A glycine sits in the middle of a helix on the target, DNA polymerase subunit beta from Mucilaginibacter (possibly just one domain of it). Having no side chain, it leaves the backbone exposed among hydrophobic neighbours, and a nanobody is modelled against this patch.

Target sequence: MLQDSPIFQSQEFINLCEVHKIKELYAFGSLAKGTATDDSDVDLIVELYETDPVFKGKLLLSLYSKLESYFKKKVDLLTFDSIKNPILEEYIGTSKQIVYARELQES

Starting nanobody: QVQLQESGGGLVQAGGSLRLSCAVSGISSPPSYGYWYRQAPGKQRELVAIIDSGGRTDYADSAKGRFTISRDNTKNTVYLQMDNLKPEDTAVYYCNAMALGRFYWGQGTQVTVSS

Co-folded model of the target and the binder:
């Protein structure tokens, strides 16, 4: 399971998710399929507890910056409501793996 | 290739106005979010204003009532109208936009407010 790899179990990563009030974070694309290389982007899709669109936008910018710093790679950071392309939607659905869930941390 | 180009900065007397523009090119859809930040010498960068895809806005306390962020989705452009400018507004102003899962920064435009 991708969630069990050290990069997603580190205290730094978990704290980053908690500070931004992440409900769920998924990897998709090459990272989730096990085909990523050192040159691959990190493709992520996030659900936040925050529902106010403006405050959500502030959290997304902060989160994006910290994720790029953490992975030392370019990050694509999507939200489910931003996906409008059916081809992309199918690709995410067939490849996505959960890498953080707030409720799993508390159990 | 996504690019952001700021314009509209310059020198203005206190009490004056400036309108900054941020043209976003290389995308087919309008940005999900538009942001204006500023950074004065020796200070940390601060958020001035944010606008979402639906046109909802918020401002830093220092900008409320004087600055207005807006967008024109037909031109993929984000604006900052700055009125009643004060010397403490002197800074480099940066636009930022979220598009296609990524955030893009402009190179900045200098705003200088003389007393």
């Amino acid at each position: 399971m991708l969630q069990d790899s050290p990069i997603f179990q580190s205290q730094e990563f978990i704290n980053l998710c908690e500070v931004h009030k992440i409900k769920e974070l998924y990897a998709f694309g090459s990272l989730a399929k096990g085909t990523a290389t050192d040159d691959s982007d990190v493709d992520l899709i996030v659900e936040l507890y925050e529902t106010d669109p403006v405050f959500k936008g502030k959290l997304l910018l902060s989160l994006y910056s910290k994720l790029e710093s953490y992975f030392k790679k370019k990050v694509d950071l999507l939200t489910f409501d931003s996906i409008k392309n059916p081809i992309l939607e199918e690709y995410i659905g067939t490849s996505k793996q959960i890498v953080y869930a707030r409720e799993l941390q508390e159990s | 290739q996504v690019q952001l180009q700021e314009s509209g900065g310059g020198l203005v007397q206190a009490g004056g106005s400036l309108r900054l523009s941020c043209a976003v090119s290389g995308i087919s859809s309008p940005p999900s979010y538009g942001y204006w930040y500023r950074q004065a010498p020796g200070k940390q960068r601060e958020l001035v204003a944010i606008i979402d895809s639906g046109g909802r806005t918020d401002y830093a306390d220092s900008a409320k009532g004087r600055f207005t962020i807006s967008r024109d989705n037909t031109k993929n452009t984000v604006y900052l109208q700055m009125d009643n400018l004060k010397p403490e507004d002197t800074a480099v102003y940066y636009c930022n936009a979220m598009a296609l899962g990524r955030f893009y920064w402009g190179q900045g435009t200098q705003v200088t407010v003389s007393s």

All structures, and all verdicts on whether binding rises, falls or holds, come from computation rather than experiment. Numbering is sequential along each chain, not an antibody scheme.

The glycine is the target's G57, with P53, V54, K58, L60, L61 and Y64 around it and strand residues D41, D76 and L77 nearby. Substitutions are always in the binder. Each design is compared with the parent sequence, the best so far, which changes only where stated.

## Design 1: G34A + R56N

Binder G34 in CDR1 has no steady target contact, while R56 in CDR2 rests on the target's P53. The pair is predicted to be tolerated, and the parent sequence stays. Neither new residue holds a contact, so the arginine's packing seems dispensable.

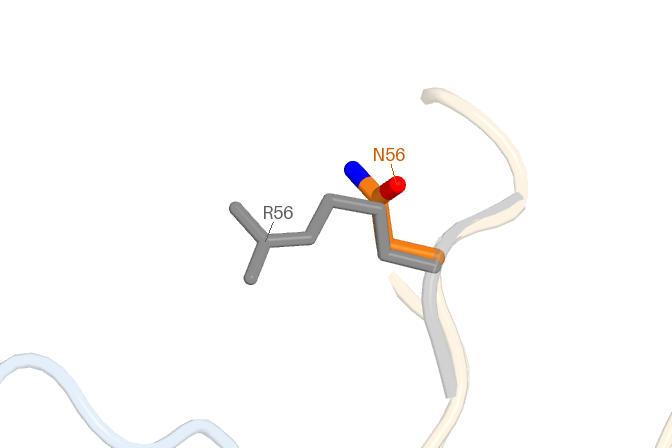
R56N, with the old binder laid onto the new pose, old side chain gray and new orange; target residues, blue in close-ups, are too distant to appear here. Dashes in these pictures mark polar contacts in a single prediction; the text counts only contacts that most of the models share.

## Design 2: Y33G + D52E + T57L + R102N

Binder Y33 hydrogen-bonds to the backbone of target P53 and packs against G57 and L60. In CDR3, R102 forms salt bridges with target D41 and D76 and leans on Y64; CDR2's D52 and T57 only graze the helix. The design is predicted to bind far worse, and no reliable pose emerges. Losing both the ring and the positive charge is a plausible cause, though the four substitutions cannot be separated.

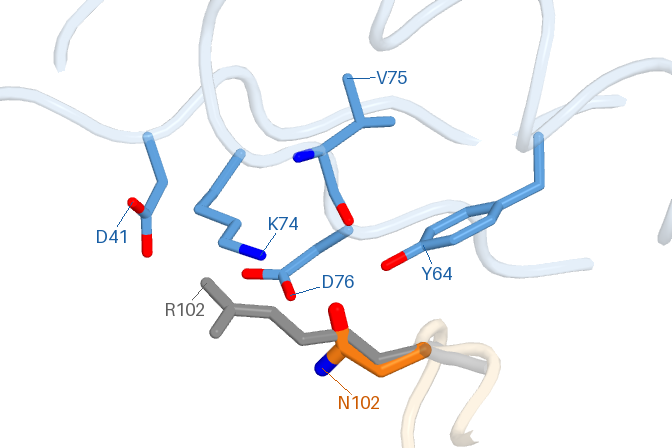
R102N, laid onto the earlier pose, with target D41, Y64, K74 and D76.

## Design 3: F103R

Binder F103 in CDR3 lies against target L60, L61 and Y64. With arginine there, the modelled interaction gets much weaker and the nanobody finds no convincing placement. This hydrophobic patch probably cannot accommodate a long, charged side chain.

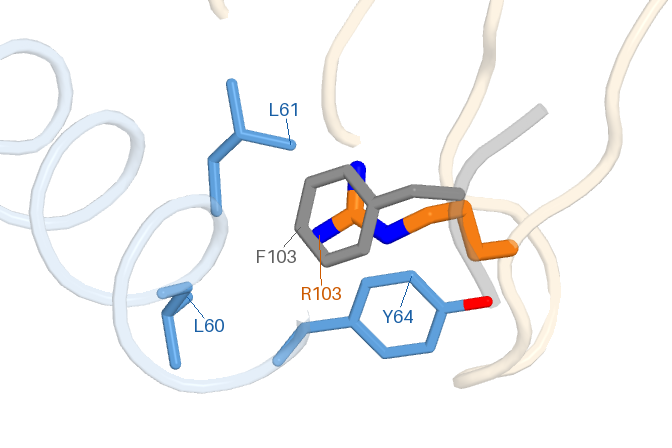
F103R beside target L60, L61 and Y64.

## Design 4: Y33W

The binder's tyrosine covers target G57 and L60 and bonds to the P53 backbone. Tryptophan is predicted to be tolerated, without displacing the parent sequence. It keeps those contacts, presumably because indole also combines a flat face with a hydrogen-bond donor, and adds packing on P53 and K56. Other gains and losses may cancel: binder W105 reaches target Y64, for example, but G101 loses its backbone bond to L77 and R102 its bridge to D41.

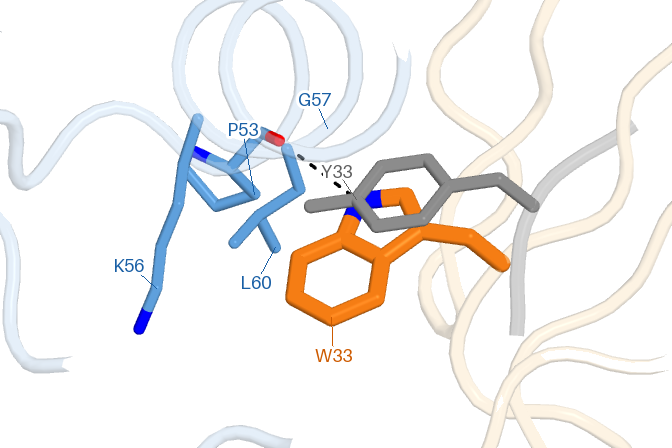
Y33W with target P53, K56, G57 and L60.

## Design 5: Y33I + Y35L + I50H + L100I

Binder Y33 and Y35 both cover target G57, with Y35 bonding to its backbone and touching L61. CDR2's I50 packs against target V54, G57 and K58, while CDR3's L100 brushes D76 and L78. This is a far poorer predicted binder, with no trustworthy pose. Aliphatic side chains cannot make the tyrosines' hydrogen bonds, and histidine brings polarity to a hydrophobic contact; either could contribute.

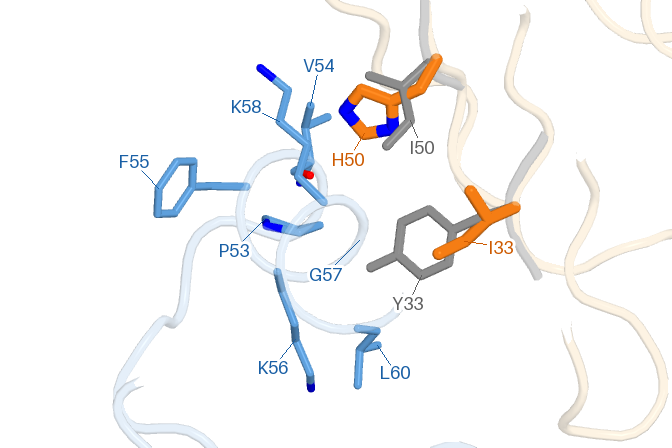
Y33I and I50H, laid onto the earlier pose, near target P53, V54, G57, K58 and L60.

## Design 6: Y35Q + I50L + R56E + D58Y

Binder Y35 and I50 meet over target G57, R56 touches P53, and D58 packs on V54 while pairing with K58. The combination is predicted to be severely damaging, and the complex cannot be placed with confidence. It removes a ring and a salt bridge together, so the blame cannot be assigned.

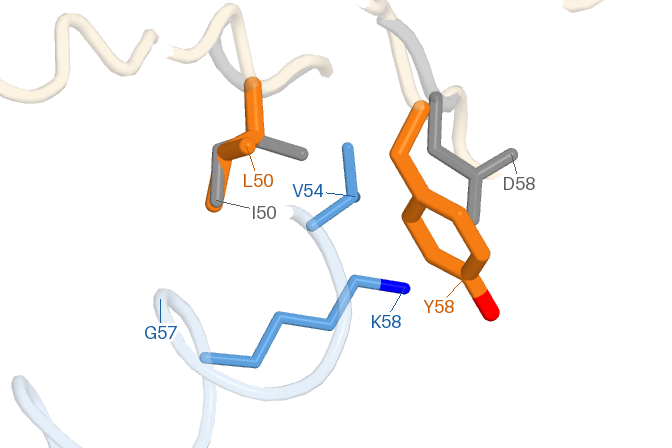
D58Y and I50L, laid onto the earlier pose, with target V54, G57 and K58.

## Design 7: Y33T + I50L + L100D + F103R

Binder Y33, I50 and F103 line the target helix from P53 to Y64, and L100 lies loosely by target D76. Predicted binding falls sharply, leaving no dependable pose. F103R did as much alone and may suffice here, although an aspartate near D76 could add repulsion.

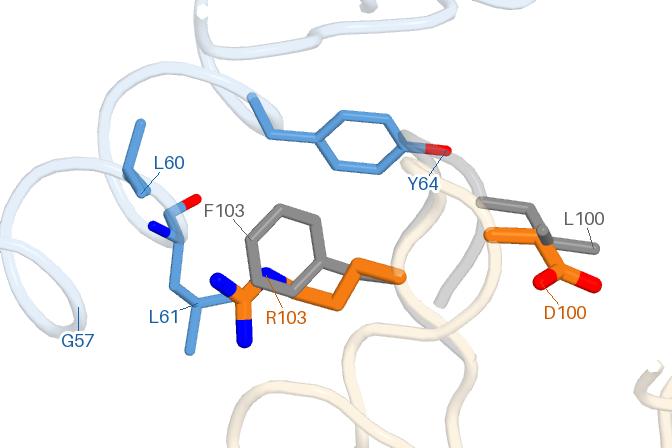
F103R and L100D, laid onto the earlier pose, with target G57, L60, L61 and Y64.

## Design 8: D52Y

The binder's D52 makes only glancing contact with target P53 and V54. With tyrosine, the design is predicted to bind much worse and has no settled pose. Such light contacts do not explain the loss; perhaps the ring crowds the helix, or the aspartate helps shape CDR2.

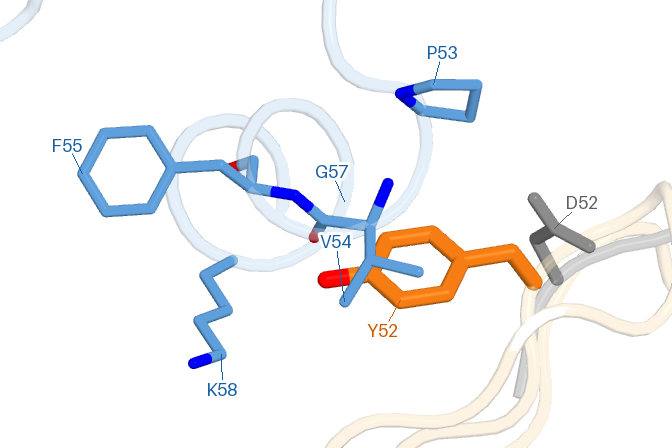
D52Y, laid onto the earlier pose, near target P53, V54 and G57.

## Design 9: S32E

Binder S32 in CDR1 has no lasting contact with the target. Glutamate is predicted to be advantageous, and this becomes the parent sequence. E32 just reaches target S82, while binder D58 and R102 lose their packing on V54 and Y64 respectively. The contacts offer little explanation for the gain.

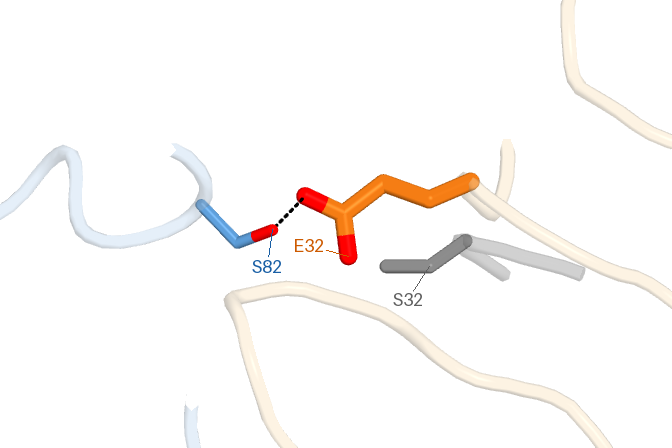
S32E and target S82.

## Design 10: Y35V + G101T

Binder Y35 bonds to and covers target G57, also touching L61; G101 in this model only skims L77, L78 and S82. The modelled interaction gets weaker. T101 packs against target L78 and S82, but V35 keeps only L61. Binder Y33 also loses a backbone bond to G57, and M98 leaves L60. The loosened hold on the helix may outweigh the threonine's new packing.

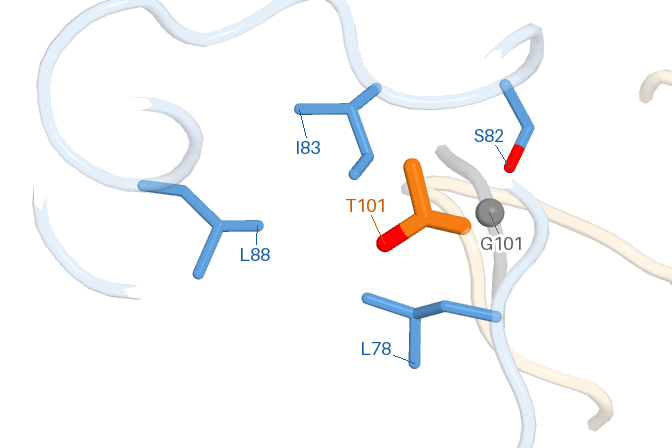
G101T with target L78, S82, I83 and L88.

## Design 11: E32N

The binder's E32 lightly touches target S82. Asparagine makes a poorer predicted binder, so glutamate stays. N32 has no steady contact, just like the original serine, suggesting that glutamate's length or charge is what helps.

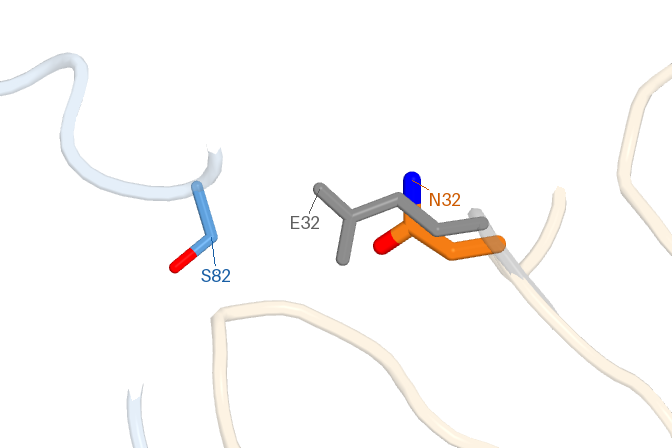
E32N near target S82.

## Design 12: R102P

Binder R102 packs against target D76 and forms a salt bridge with it. Proline is predicted to be damaging. The pose shifts: P102 touches target K74, binder L100 moves onto L60 and Y64, and Y33 loses its bonds to P53 and G57. Removing the charge while constraining the loop backbone probably disturbs the wider interface.

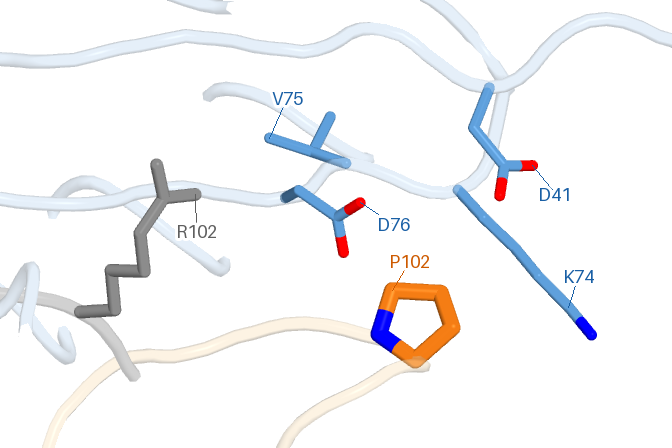
R102P, with the old binder laid onto the new pose, near target D41, K74 and D76.

## Design 13: A99Y + F103S

In the binder's CDR3, A99 makes no steady contact, whereas F103 covers target L60, L61 and Y64. The design is predicted to bind better and becomes the parent sequence. S103 touches only Y64, Y99 has no steady partner, and binder N96 regains packing on L61. The loop may settle more comfortably, though neither substitution can claim the credit alone. Arginine's earlier result therefore looks more like a problem of charge or length than of a missing ring.

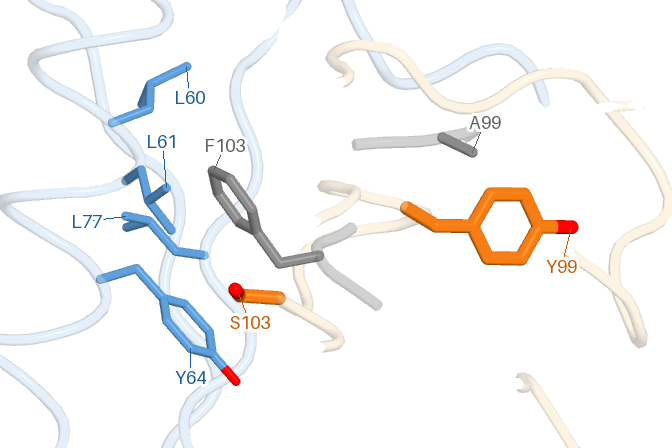
F103S and A99Y with target L60, L61, Y64 and L77.

## Design 14: R56N

Binder R56 now touches target P53 and forms a salt bridge with the target's own D52. Predicted binding is essentially unchanged, and arginine stays. N56 merely grazes target V54, so this peripheral bridge seems worth little, perhaps because water competes for it.

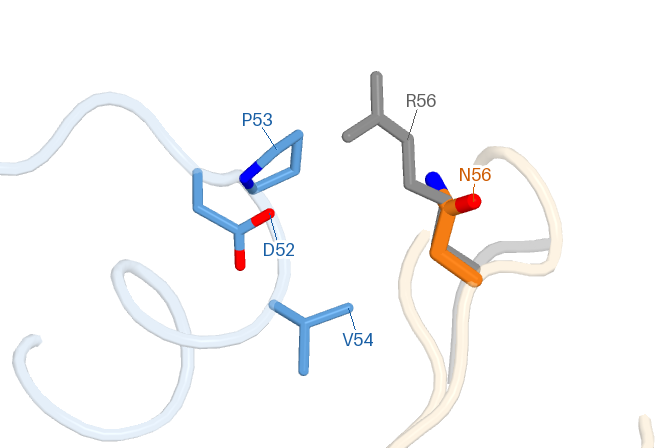
R56N with target D52, P53 and V54.

## Design 15: Y33I + D58Q

Binder Y33 packs on target P53 and G57 and bonds to both backbones, while D58 pairs with target K58. The modelled interaction becomes far weaker, with no credible pose. Isoleucine cannot donate a side-chain hydrogen bond and glutamine has no charge, so either loss may be responsible.

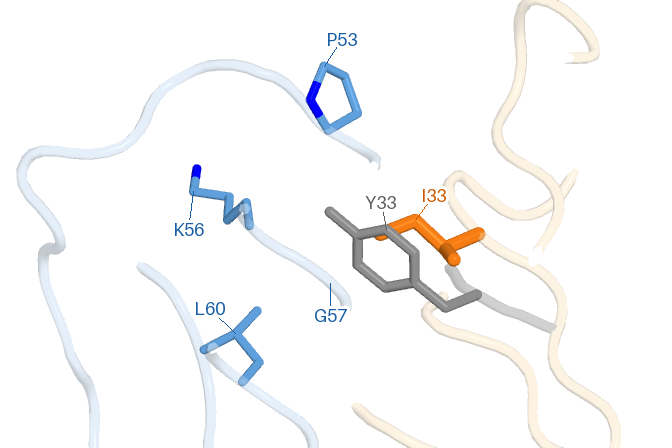
Y33I with target P53, K56, G57 and L60.

## Design 16: Y33F + G101N + R102L + S103Q

Besides Y33's bonds to the helix, the binder positions involved supply G101's backbone bond to target L77, R102's bridges to D41 and D76 (close to the like-charged K74), and S103's contact with Y64. The result is a much poorer predicted binder that cannot be reliably positioned. Phenylalanine lacks the hydroxyl and leucine the charge, so polar contacts to both helix and strands are probably lost.

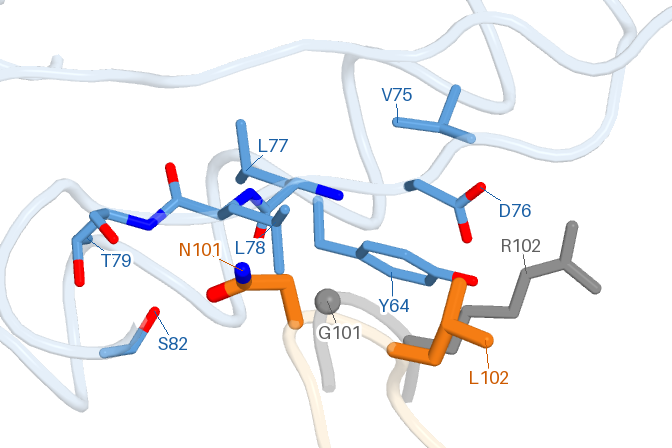
G101N and R102L, laid onto the earlier pose, with target Y64, D76, L77 and L78.

## Design 17: G54N + R56Y + Y99G + S103F

Binder G54 in CDR2 and Y99 have no steady contacts; R56 meets target D52 and P53, and S103 touches Y64. The set is predicted to be strongly damaging. N54 and G99 find no partner, and Y56 grazes target V54. F103 again covers L60, L61 and Y64, yet the binder's N96, G101 and R102 lose L61, L77 and D41 respectively. A flexible glycine and the returning ring may together unsettle CDR3, though the CDR2 substitutions could contribute.

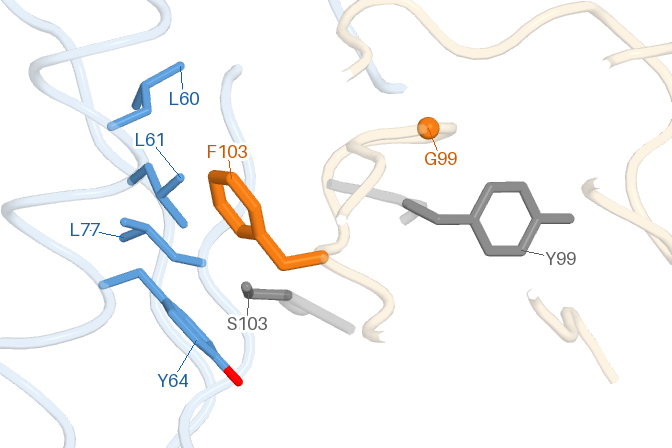
S103F and Y99G with target L60, L61, Y64 and L77.

## Design 18: T57H

Binder T57 sits at the fringe, just touching target V54. Histidine is predicted to be tolerated, and the parent sequence is kept. The contact remains slight, which may explain the indifference, although binder D58 stops packing against target K58.

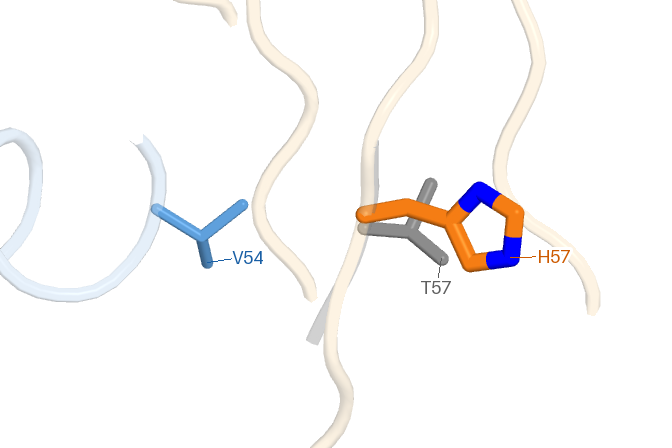
T57H beside target V54.

## Design 19: G54N + R56N + T57H + L100R

Binder G54 makes no steady contact, R56 engages target D52 and P53, T57 skims V54, and L100 brushes D76 and L78. The modelled interaction gets stronger, and all four are carried forward. The new residues touch the target lightly or not at all, and binder D58 loses its packing on K58. Since R56N and T57H were each neutral, R100's positive charge near target D76 is an attractive explanation. No salt bridge appears, however, and G54N or the combination could matter.

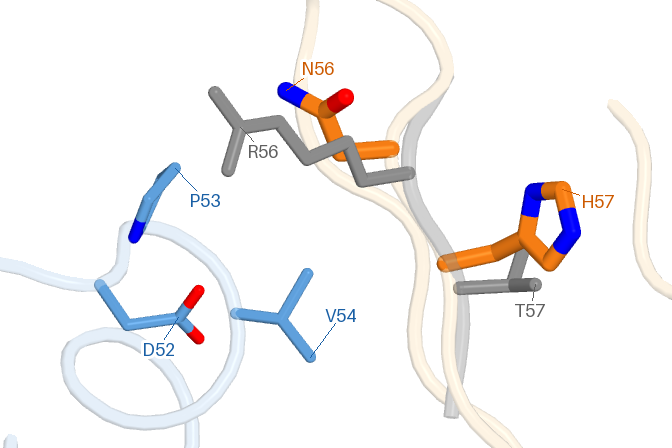
R56N and T57H with target D52, P53 and V54.

## What this target wants

Design 19 is the best overall, carrying S32E + G54N + R56N + T57H + A99Y + F103S + L100R. It is predicted to bind far better than the starting nanobody, with a moderately confident interface.

Final sequence: QVQLQESGGGLVQAGGSLRLSCAVSGISSPPEYGYWYRQAPGKQRELVAIIDSNGNHDYADSAKGRFTISRDNTKNTVYLQMDNLKPEDTAVYYCNAMYRGRSYWGQGTQVTVSS

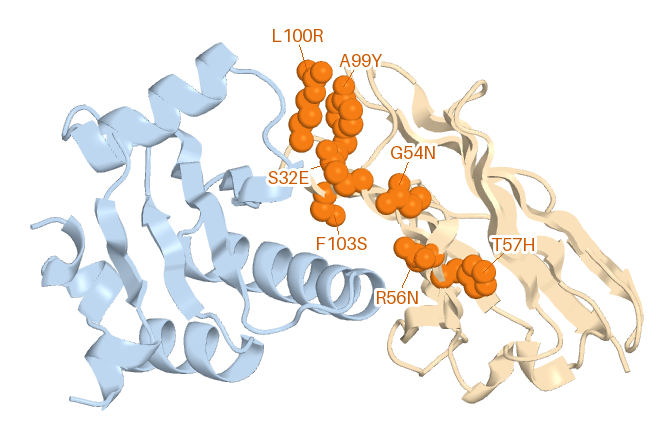
The final complex, with the target pale blue, the binder pale orange and side chains that differ from the start as orange spheres.

The predictions favor flat, hydrogen-bonding side chains over the exposed helix backbone at target P53 and G57: tyrosine or tryptophan at binder position 33, and tyrosine at 35. Around them, binder I50 and framework L47 pack against target K58, I50 also covers V54, and Y37 and N96 meet L61. Charges are matched on either side, binder D58 with target K58 and R102 with D41 and D76, while G101 bonds backbone to backbone with L77. Several of these positions changed only in groups or not at all, so their individual importance is inferred.

Away from that core, the predictions favor glutamate at binder position 32, and serine at 103 together with tyrosine at 99. Positions 56 and 57 accept some variation, and arginine at 100 belongs to the best combination. They argue against arginine at 103, tyrosine at 52, proline at 102, and combinations that strip the hydrogen-bonding rings from 33 or 35.